A tryptophan, set in a helix beside a stretch of β-strand, is the most distinctive residue of this site on ribonuclease P protein subunit p14. The binder is a 65-residue minibinder. All structures and binding effects described here are computed, and none is measured.

Target sequence: MPAPAATYERVVYKNPSEYHYMKVCLEFQDCGVGLNAAQFKQLLISAVKDLFGEVDAALPLDILTYEEKTLSAILRICSSGLVKLWSSLTLLGSYKGKKCAFRVIQVSPFLLALSGNSRELVLD

Starting binder: GASKEELLAEFLERLSKLAREYLEEDAIRRAERAAKYLTPEELEEFIRAIDKVLERRERKRASSG

Predicted starting complex, target first:
Amino acid sequence: MPAPAATYERVVYKNPSEYHYMKVCLEFQDCGVGLNAAQFKQLLISAVKDLFGEVDAALPLDILTYEEKTLSAILRICSSGLVKLWSSLTLLGSYKGKKCAFRVIQVSPFLLALSGNSRELVLD
Amino acid sequence: GASKEELLAEFLERLSKLAREYLEEDAIRRAERAAKYLTPEELEEFIRAIDKVLERRERKRASSG
């Protein structure tokens, strides 16, 4: 049987990865909502705070890239905080009265997997 | 431990409860796709996070009388 494409077994189980990387974009129902990188990071922290409280909202989170026009980013999170961040982004339906949703495009323990996305995902 | 498929079914059931209140069908599909990349242990943690959200919303409704 061929090995699973795009993901090696260790990627699926992510041991012993220290970090995970997430490619995400934020979509608001209303046009014209802009956030700079600091505001975008504060939104991420607020989403975690709303769900898990202020202590967990201090988890180490880095925005590695950010494109303001598309509200899209590549994030780095310690692997122990991945599910807290991921669930907070997935469950967010509005922010300060404005309807929005995160689109989590890809999650990987390897940054280069995100940059070579179509091949590495092997969305195949 | 429950199999990943059993956990995925529980995950989708809980998302359906949220979706009836707010989340759209598209959000359910996005969450299902994302869950395929989680280990069983991570999926259990995600399910617990959903339960916290459901519990919090139930308390808000009870206290807004």
């Amino acid at each position: 049987m061929p090995a699973p494409a795009a993901t090696y077994e260790r990627v699926v189980y992510k041991n012993p990865s220290e970090y995970h990387y997430m490619k995400v974009c934020l979509e608001f129902q209303d046009c014209g909502v802009g956030l700079n990188a600091a505001q975008f990071k504060q939104l991420l922290i607020s989403a975690v705070k709303d769900l898990f409280g202020e202590v967990d909202a201090a988890l180490p989170l880095d925005i590695l890239t950010y494109e303001e026009k598309t509200l899209s980013a590549i994030l780095r999170i310690c692997s122990s905080g991945l599910v807290k961040l991921w669930s907070s982004l997935t469950l967010l339906g509005s922010y300060k009265g404005k309807k929005c949703a995160f689109r989590v495009i890809q999650v990987s323990p390897f940054l280069l997997a995100l940059s070579g996305n179509s091949r590495e995902l092997v969305l195949d | 431990g429950a199999s990943k498929e059993e956990l995925l079914a529980e995950f989708l059931e809980r998302l359906s409860k949220l979706a009836r209140e707010y989340l759209e069908e598209d959000a359910i599909r996005r969450a299902e796709r994302a869950a395929k990349y989680l280990t069983p242990e991570e999926l259990e943690e995600f399910i617990r996070a959903i339960d916290k959200v459901l519990e919090r919303r139930e308390r808000k409704r009870a206290s807004s009388g």

Each round mutates the reference, the best-ranked binder so far. The starting design has no reliable modelled pose.

## Round 1

What does Thr39Val+Phe46Asp do to the starting design?

Prediction: The pair ranks worse. A binder loop loses a hydroxyl and helix 3 trades an aromatic ring for a charge, but neither design docks reliably, so contacts cannot explain the drop.

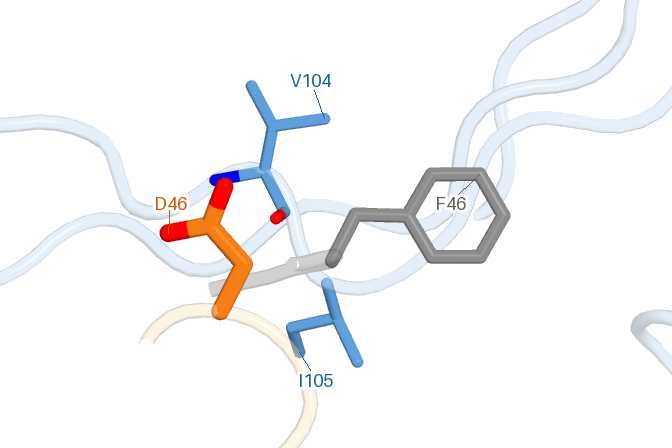
Phe46Asp near target Val104 and Ile105, overlaid with the old side chain gray, the new one orange and target residues blue. Each close-up shows one of several predicted models, with close polar atoms joined by dashes; the discussion ignores those that don't recur across predictions.

## Round 2

How does Glu45Phe+Phe46Val fare?

Prediction: The calculation disfavors it. The aromatic ring moves back a position in helix 3, and there is still no dependable pose to interpret.

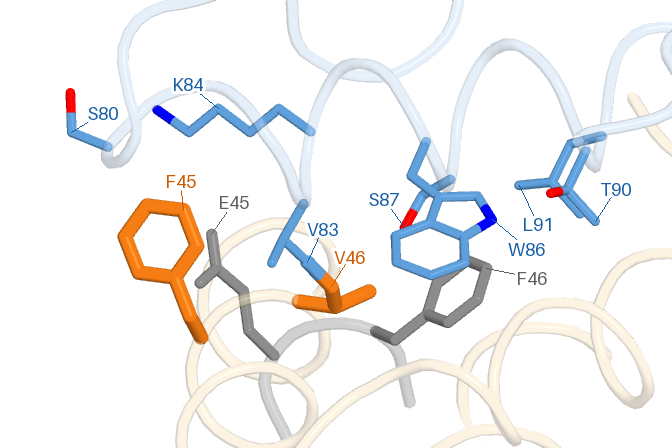
Glu45Phe+Phe46Val beside target Val83, Lys84, Trp86 and Ser87.

## Round 3

What about Tyr22Ser in helix 2?

Prediction: The ranking holds about level. The small serine makes no lasting contact with the target, and the reference stays.

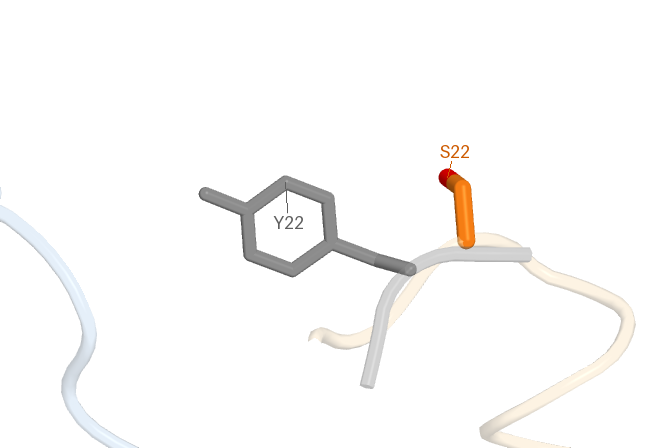
Tyr22Ser overlaid, with no target residue close enough to draw.

## Round 4

And Tyr37Phe, which removes a hydroxyl?

Prediction: Predicted affinity is essentially unchanged, so Tyr37 stays. The phenylalanine only grazes target Arg119. With the reference undocked, this says little about the hydroxyl's value.

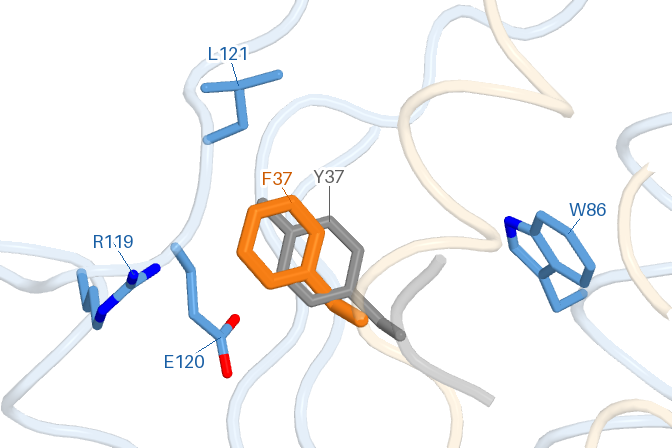
Tyr37Phe with target Trp86 and Arg119.

## Round 5

What follows from Ala27Lys+Ala31Ser in helix 2?

Prediction: The pair ranks better and becomes the reference. A defined pose emerges, with binder Lys27 lying against target Thr90 and hydrogen-bonding to its backbone, while Ser31 brushes the same residue. The lysine's reach may help anchor the helix, though the two mutations are not separated.

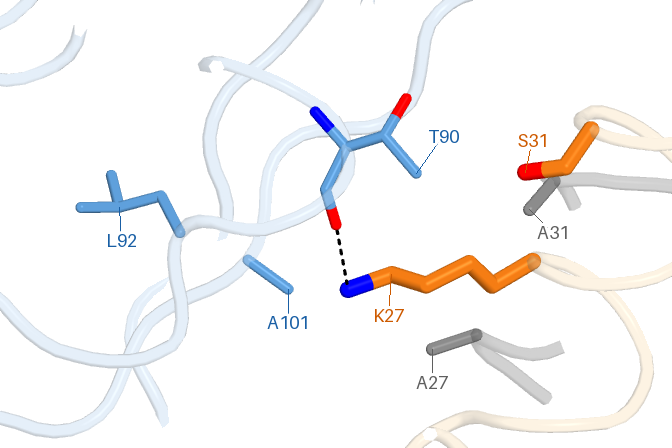
Ala27Lys+Ala31Ser near target Thr90, Leu92 and Ala101.

## Round 6

What is the effect of Tyr37Trp?

Prediction: Predicted affinity falls sharply. Binder Tyr37 rests on target His20 and hydrogen-bonds to it, whereas the variant has no reliable pose. The bulkier indole probably cannot reproduce that fit.

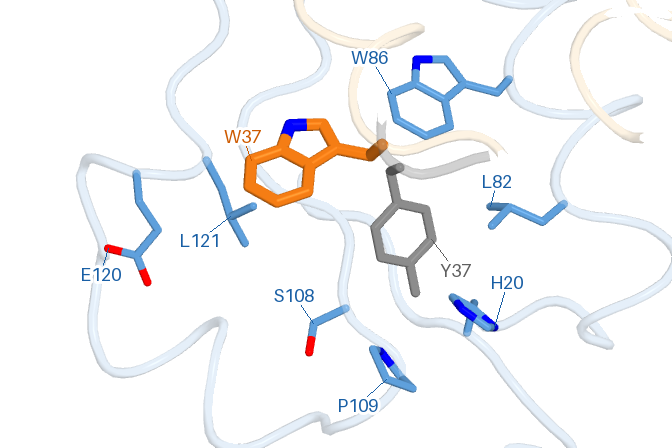
Tyr37Trp among target His20, Leu82 and Trp86.

## Round 7

How does Asp26Glu+Leu38Phe+Glu45Gly+Phe46Leu compare?

Prediction: It ranks far worse, and docking becomes uncertain. In the reference, Asp26 forms a salt bridge with target Arg103, and Glu45 with target Lys84. Leu38 and Phe46 both cover target Val83 and Trp86. Disturbing any of these could be responsible.

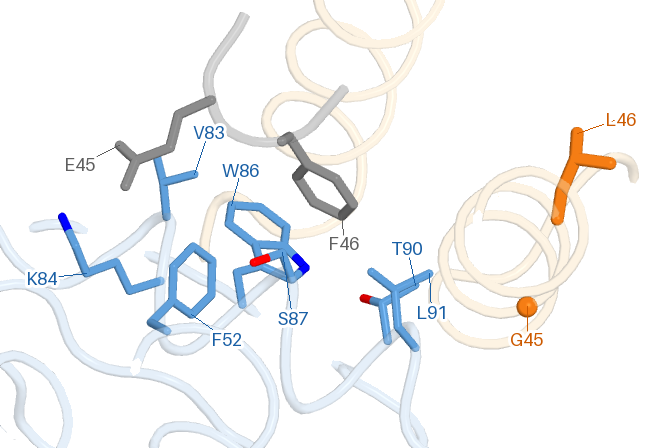
Glu45Gly and Phe46Leu overlaid near target Val83, Lys84 and Trp86.

## Round 8

What happens with Asp26Ile+Arg30Asn?

Prediction: The calculation strongly disfavors the pair. It removes the positive charge of binder Arg30 near target Arg103, but also Asp26's salt bridge to that arginine. No trustworthy pose remains, so the loss may outweigh the relief in this setting.

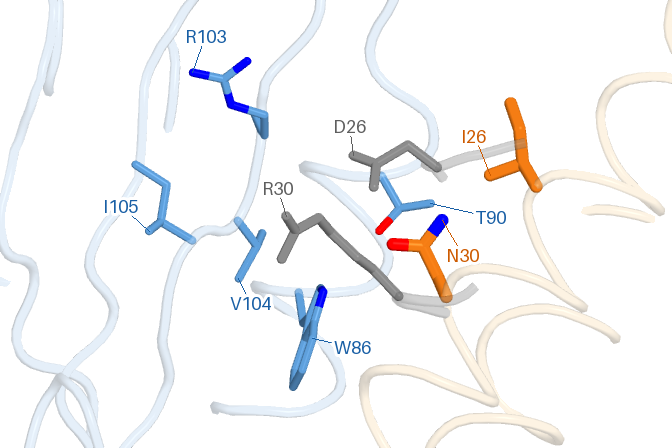
Asp26Ile+Arg30Asn near target Trp86, Thr90 and Arg103.

## Round 9

Where does Tyr22Met+Asp26Ser+Arg30Glu+Glu42Lys land?

Prediction: It ranks far below the reference, without a settled pose. Binder Glu30 could in principle attract target Arg103, but the Asp26 salt bridge goes, along with Tyr22's ring against target Ala101 and Glu42's side chain against target Val83.

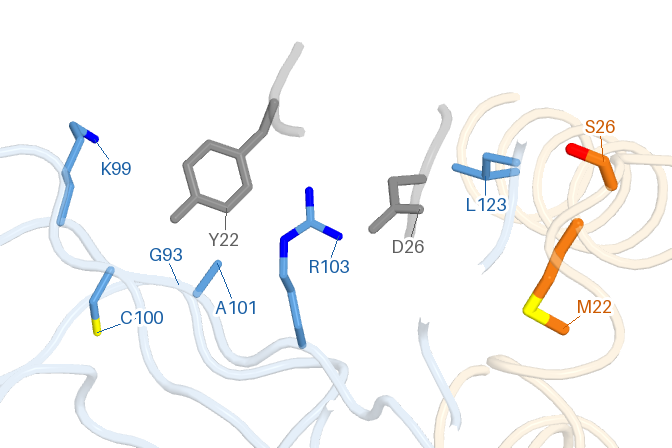
Tyr22Met and Asp26Ser overlaid near target Lys99, Ala101 and Arg103.

## Round 10

What comes of Leu18Trp+Lys27Asp?

Prediction: Predicted affinity rises, and both mutations enter the reference. In helix 1, Leu18 only skims target Leu91, while the larger Trp18 packs against it. Position 27 exchanges its hold on target Thr90 for a salt bridge with Arg103. Binder Tyr22 and Val53 also gain contact with target Lys99 and Leu51, respectively.

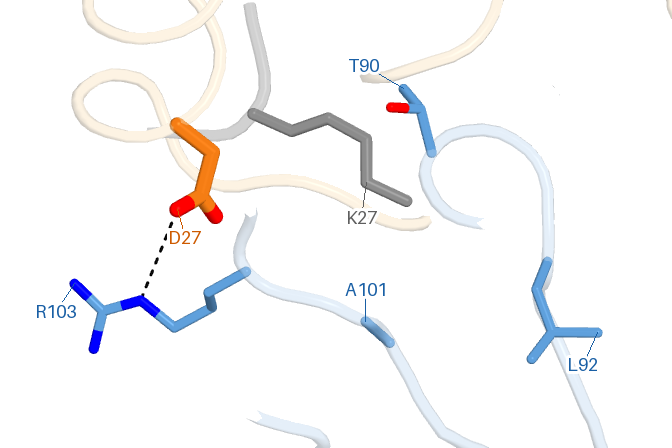
Lys27Asp with target Thr90 and Arg103.

## Round 11

What does Ala49Phe do in helix 3?

Prediction: The design ranks much worse. Binder Ala49 lightly touches target Leu51, Phe52, Ser87 and Leu91. This greasy patch looks inviting, but the pose dissolves with phenylalanine, suggesting too little room for a ring.

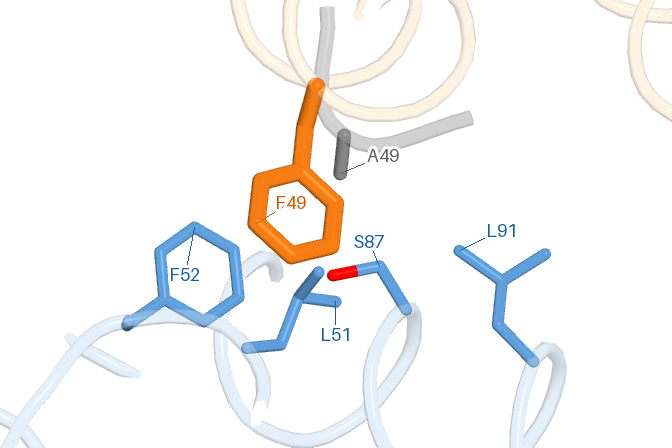
Ala49Phe overlaid against target Leu51, Phe52, Ser87 and Leu91.

## Round 12

How is Asp27Glu+Ala35Pro+Phe46Leu+Lys52Gln judged?

Prediction: It is heavily disfavored by the calculation and docks unreliably. Proline may distort helix 2 near target Trp86, and leucine offers less surface than Phe46 to the target helix. Asp27's salt bridge with target Arg103 and Lys52's hydrogen bond to the backbone of target Leu51 are also at stake.

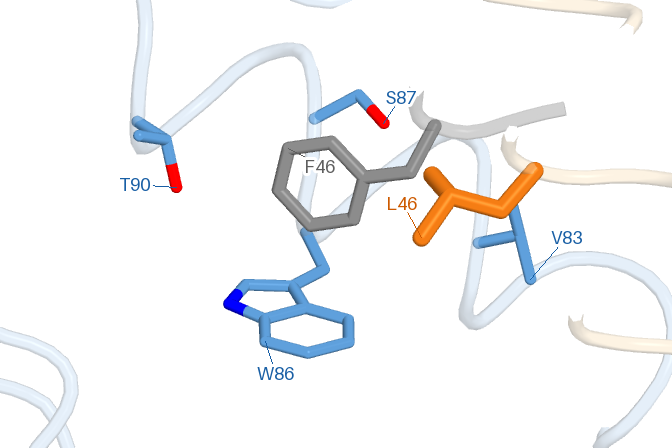
Phe46Leu facing target Val83, Trp86, Ser87 and Thr90.

## Round 13

What about the acidic pair Asp27Glu+Arg30Glu?

Prediction: The rank hardly moves, and the reference stands. Binder Glu27 keeps the salt bridge to target Arg103. Position 30 no longer puts a like charge there, and reaches target Gln106 and the Val107 backbone instead. Binder Ala34 gains target Val107 while Tyr22 leaves target Lys99, so gains and losses may cancel.

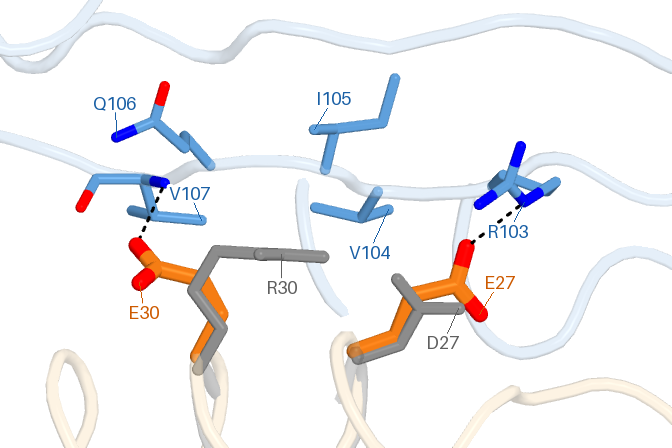
Asp27Glu+Arg30Glu overlaid beside target Arg103, Gln106 and Val107.

## Round 14

How does helix 3 respond to Glu42Lys+Arg56Trp?

Prediction: Predicted affinity falls steeply, with no dependable pose. Binder Arg56 forms a salt bridge and a backbone hydrogen bond with target Asp50, and tryptophan cannot supply the charge. Reversing the charge of Glu42, which leans on target Val83, may also contribute.

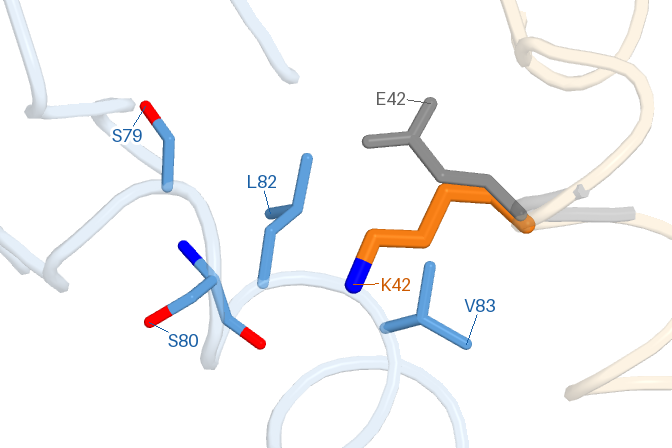
Glu42Lys overlaid near target Ser80, Leu82 and Val83.

## Round 15

What does Ala34Gly change?

Prediction: The variant ranks far worse. Binder Ala34 presses its methyl group against target Trp86. Glycine removes that group and tends to loosen helices, and either effect could explain why the pose is lost.

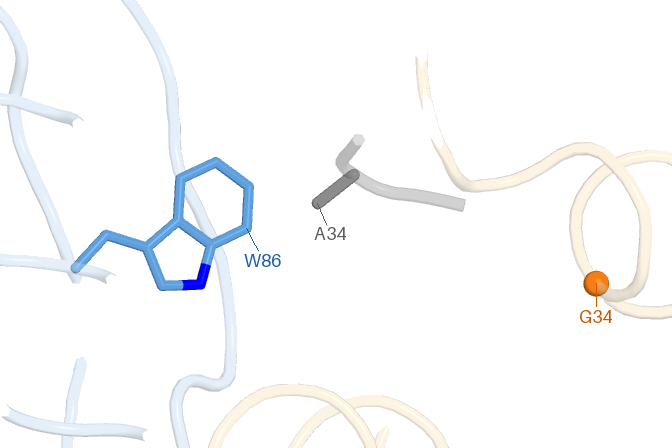
Ala34Gly overlaid next to target Trp86.

## Round 16

And Ala35Val+Glu42Met?

Prediction: The calculation disfavors this by a wide margin. Binder Ala35 just reaches target Trp86, and Glu42 lies on target Val83. Both replacements are more hydrophobic, yet no secure pose results; branched valine may suit the helix poorly.

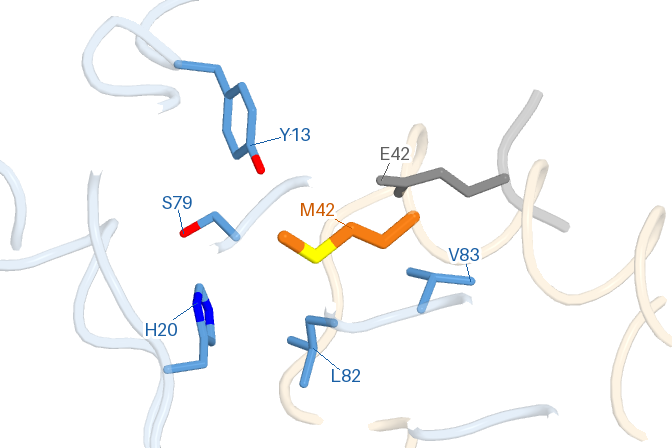
Glu42Met near target His20, Leu82 and Val83.

## Round 17

What happens with Asp27Lys, a return to lysine?

Prediction: It ranks better and takes over as the reference. Position 27 gives up target Arg103 and again hydrogen-bonds to the backbone of target Thr90. Binder Glu24 gains a salt bridge with target Lys99, while the Tyr22 and Val53 contacts from round 10 lapse. This design differs from round 5's only by Trp18, which points to the tryptophan as the source of round 10's gain.

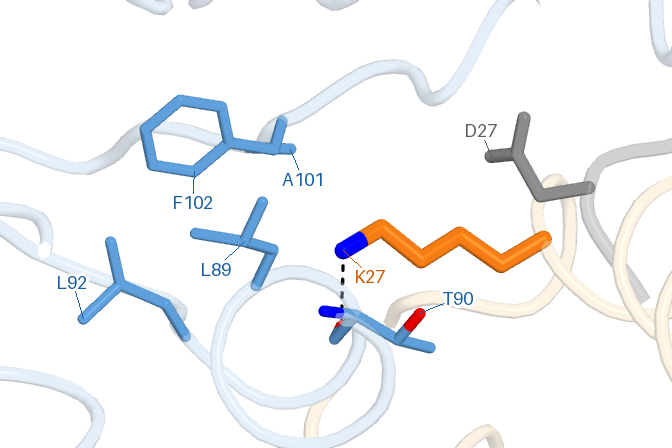
Asp27Lys overlaid near target Leu89, Thr90 and Leu92.

## Round 18

How does Phe46Thr+Ile50Met rank?

Prediction: It ranks much worse, and the pose becomes unreliable. Binder Phe46 spans target Val83, Trp86, Ser87 and Thr90, while Ile50 meets target Leu91. A small threonine and a flexible methionine probably cover this surface less well.

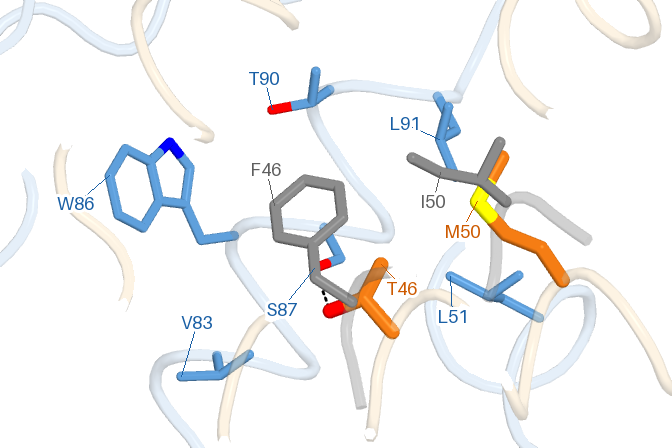
Phe46Thr+Ile50Met facing target Trp86, Ser87, Thr90 and Leu91.

## Round 19

What results from Arg20Pro+Glu21Gly+Asp26Ile+Arg30Asn?

Prediction: The calculation favors it, making it the reference, and the pose shifts. Binder Asp26 has no steady contact by now, whereas Ile26 packs against target Glu27, Ala101 and Arg103. Replacing Arg30 removes a like charge beside target Arg103, and Asn30 hydrogen-bonds to target Trp86, Thr90 and the backbone of Phe102 and Val104. Binder Tyr22 and Leu23 gain packing, while Trp18 leaves target Leu91 and the salt bridges of Glu24 and Glu45 disappear.

Loop positions 20 and 21 make no steady target contact before or after. The other two mutations rank far worse in round 8, so the reshaped loop or Trp18 may be what lets them fit.

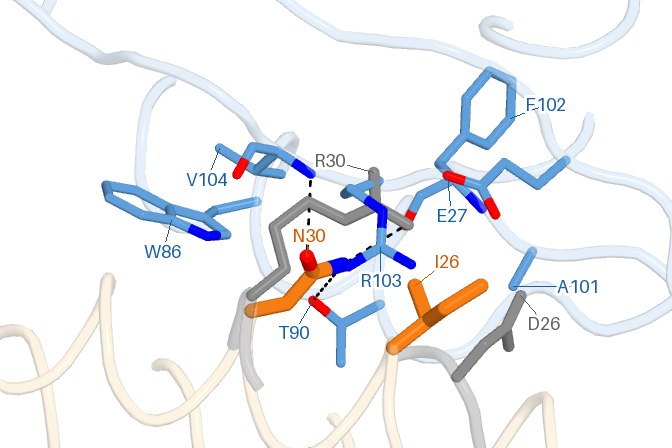
Asp26Ile+Arg30Asn overlaid among target Trp86, Thr90, Phe102, Arg103 and Val104.

## The overall best

The round 19 design ranks far better than the start and has a confidently predicted interface. It carries Leu18Trp+Arg20Pro+Glu21Gly+Asp26Ile+Ala27Lys+Arg30Asn+Ala31Ser.

Final binder: GASKEELLAEFLERLSKWAPGYLEEIKIRNSERAAKYLTPEELEEFIRAIDKVLERRERKRASSG

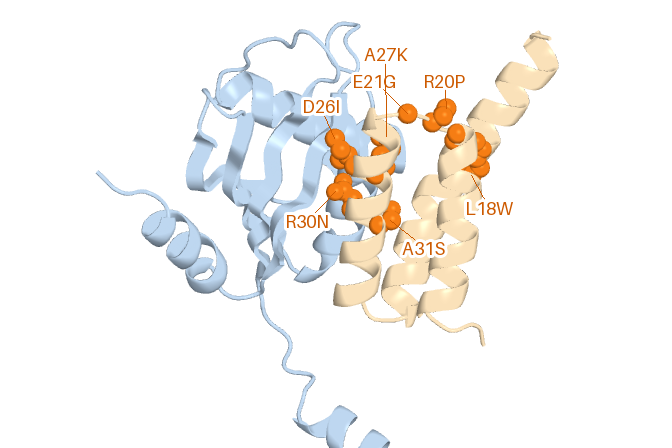
The final complex, with the target pale blue, the binder pale orange and side chains that differ from the start as orange spheres.

## What does this target want from a binder?

The predictions favor hydrophobic cover for the target helix bearing Val83, Trp86, Ser87 and Thr90, supplied by binder Ala34, Leu38, Phe46 and Ile50. Binder Tyr37 adds a ring on target Trp86 and a hydrogen bond to His20, while small Ala49 and Val53 sit against target Leu51.

They also favor side chains that bond to the target's backbone: Lys27 at Thr90 to Leu92, and Asn30 and Arg33 along the strand around Val104. Nonpolar Leu23 and Ile26 lie over target Ala101. The Ile26 and Asn30 pair is favored only alongside the Trp18, Pro20 and Gly21 background.

The calculations argue against phenylalanine at binder position 49, tryptophan at 37 and glycine at 34, and prefer lysine to aspartate at 27. Every variant replacing Phe46, Glu42 or Ala35 also ranks worse, though always with other mutations present.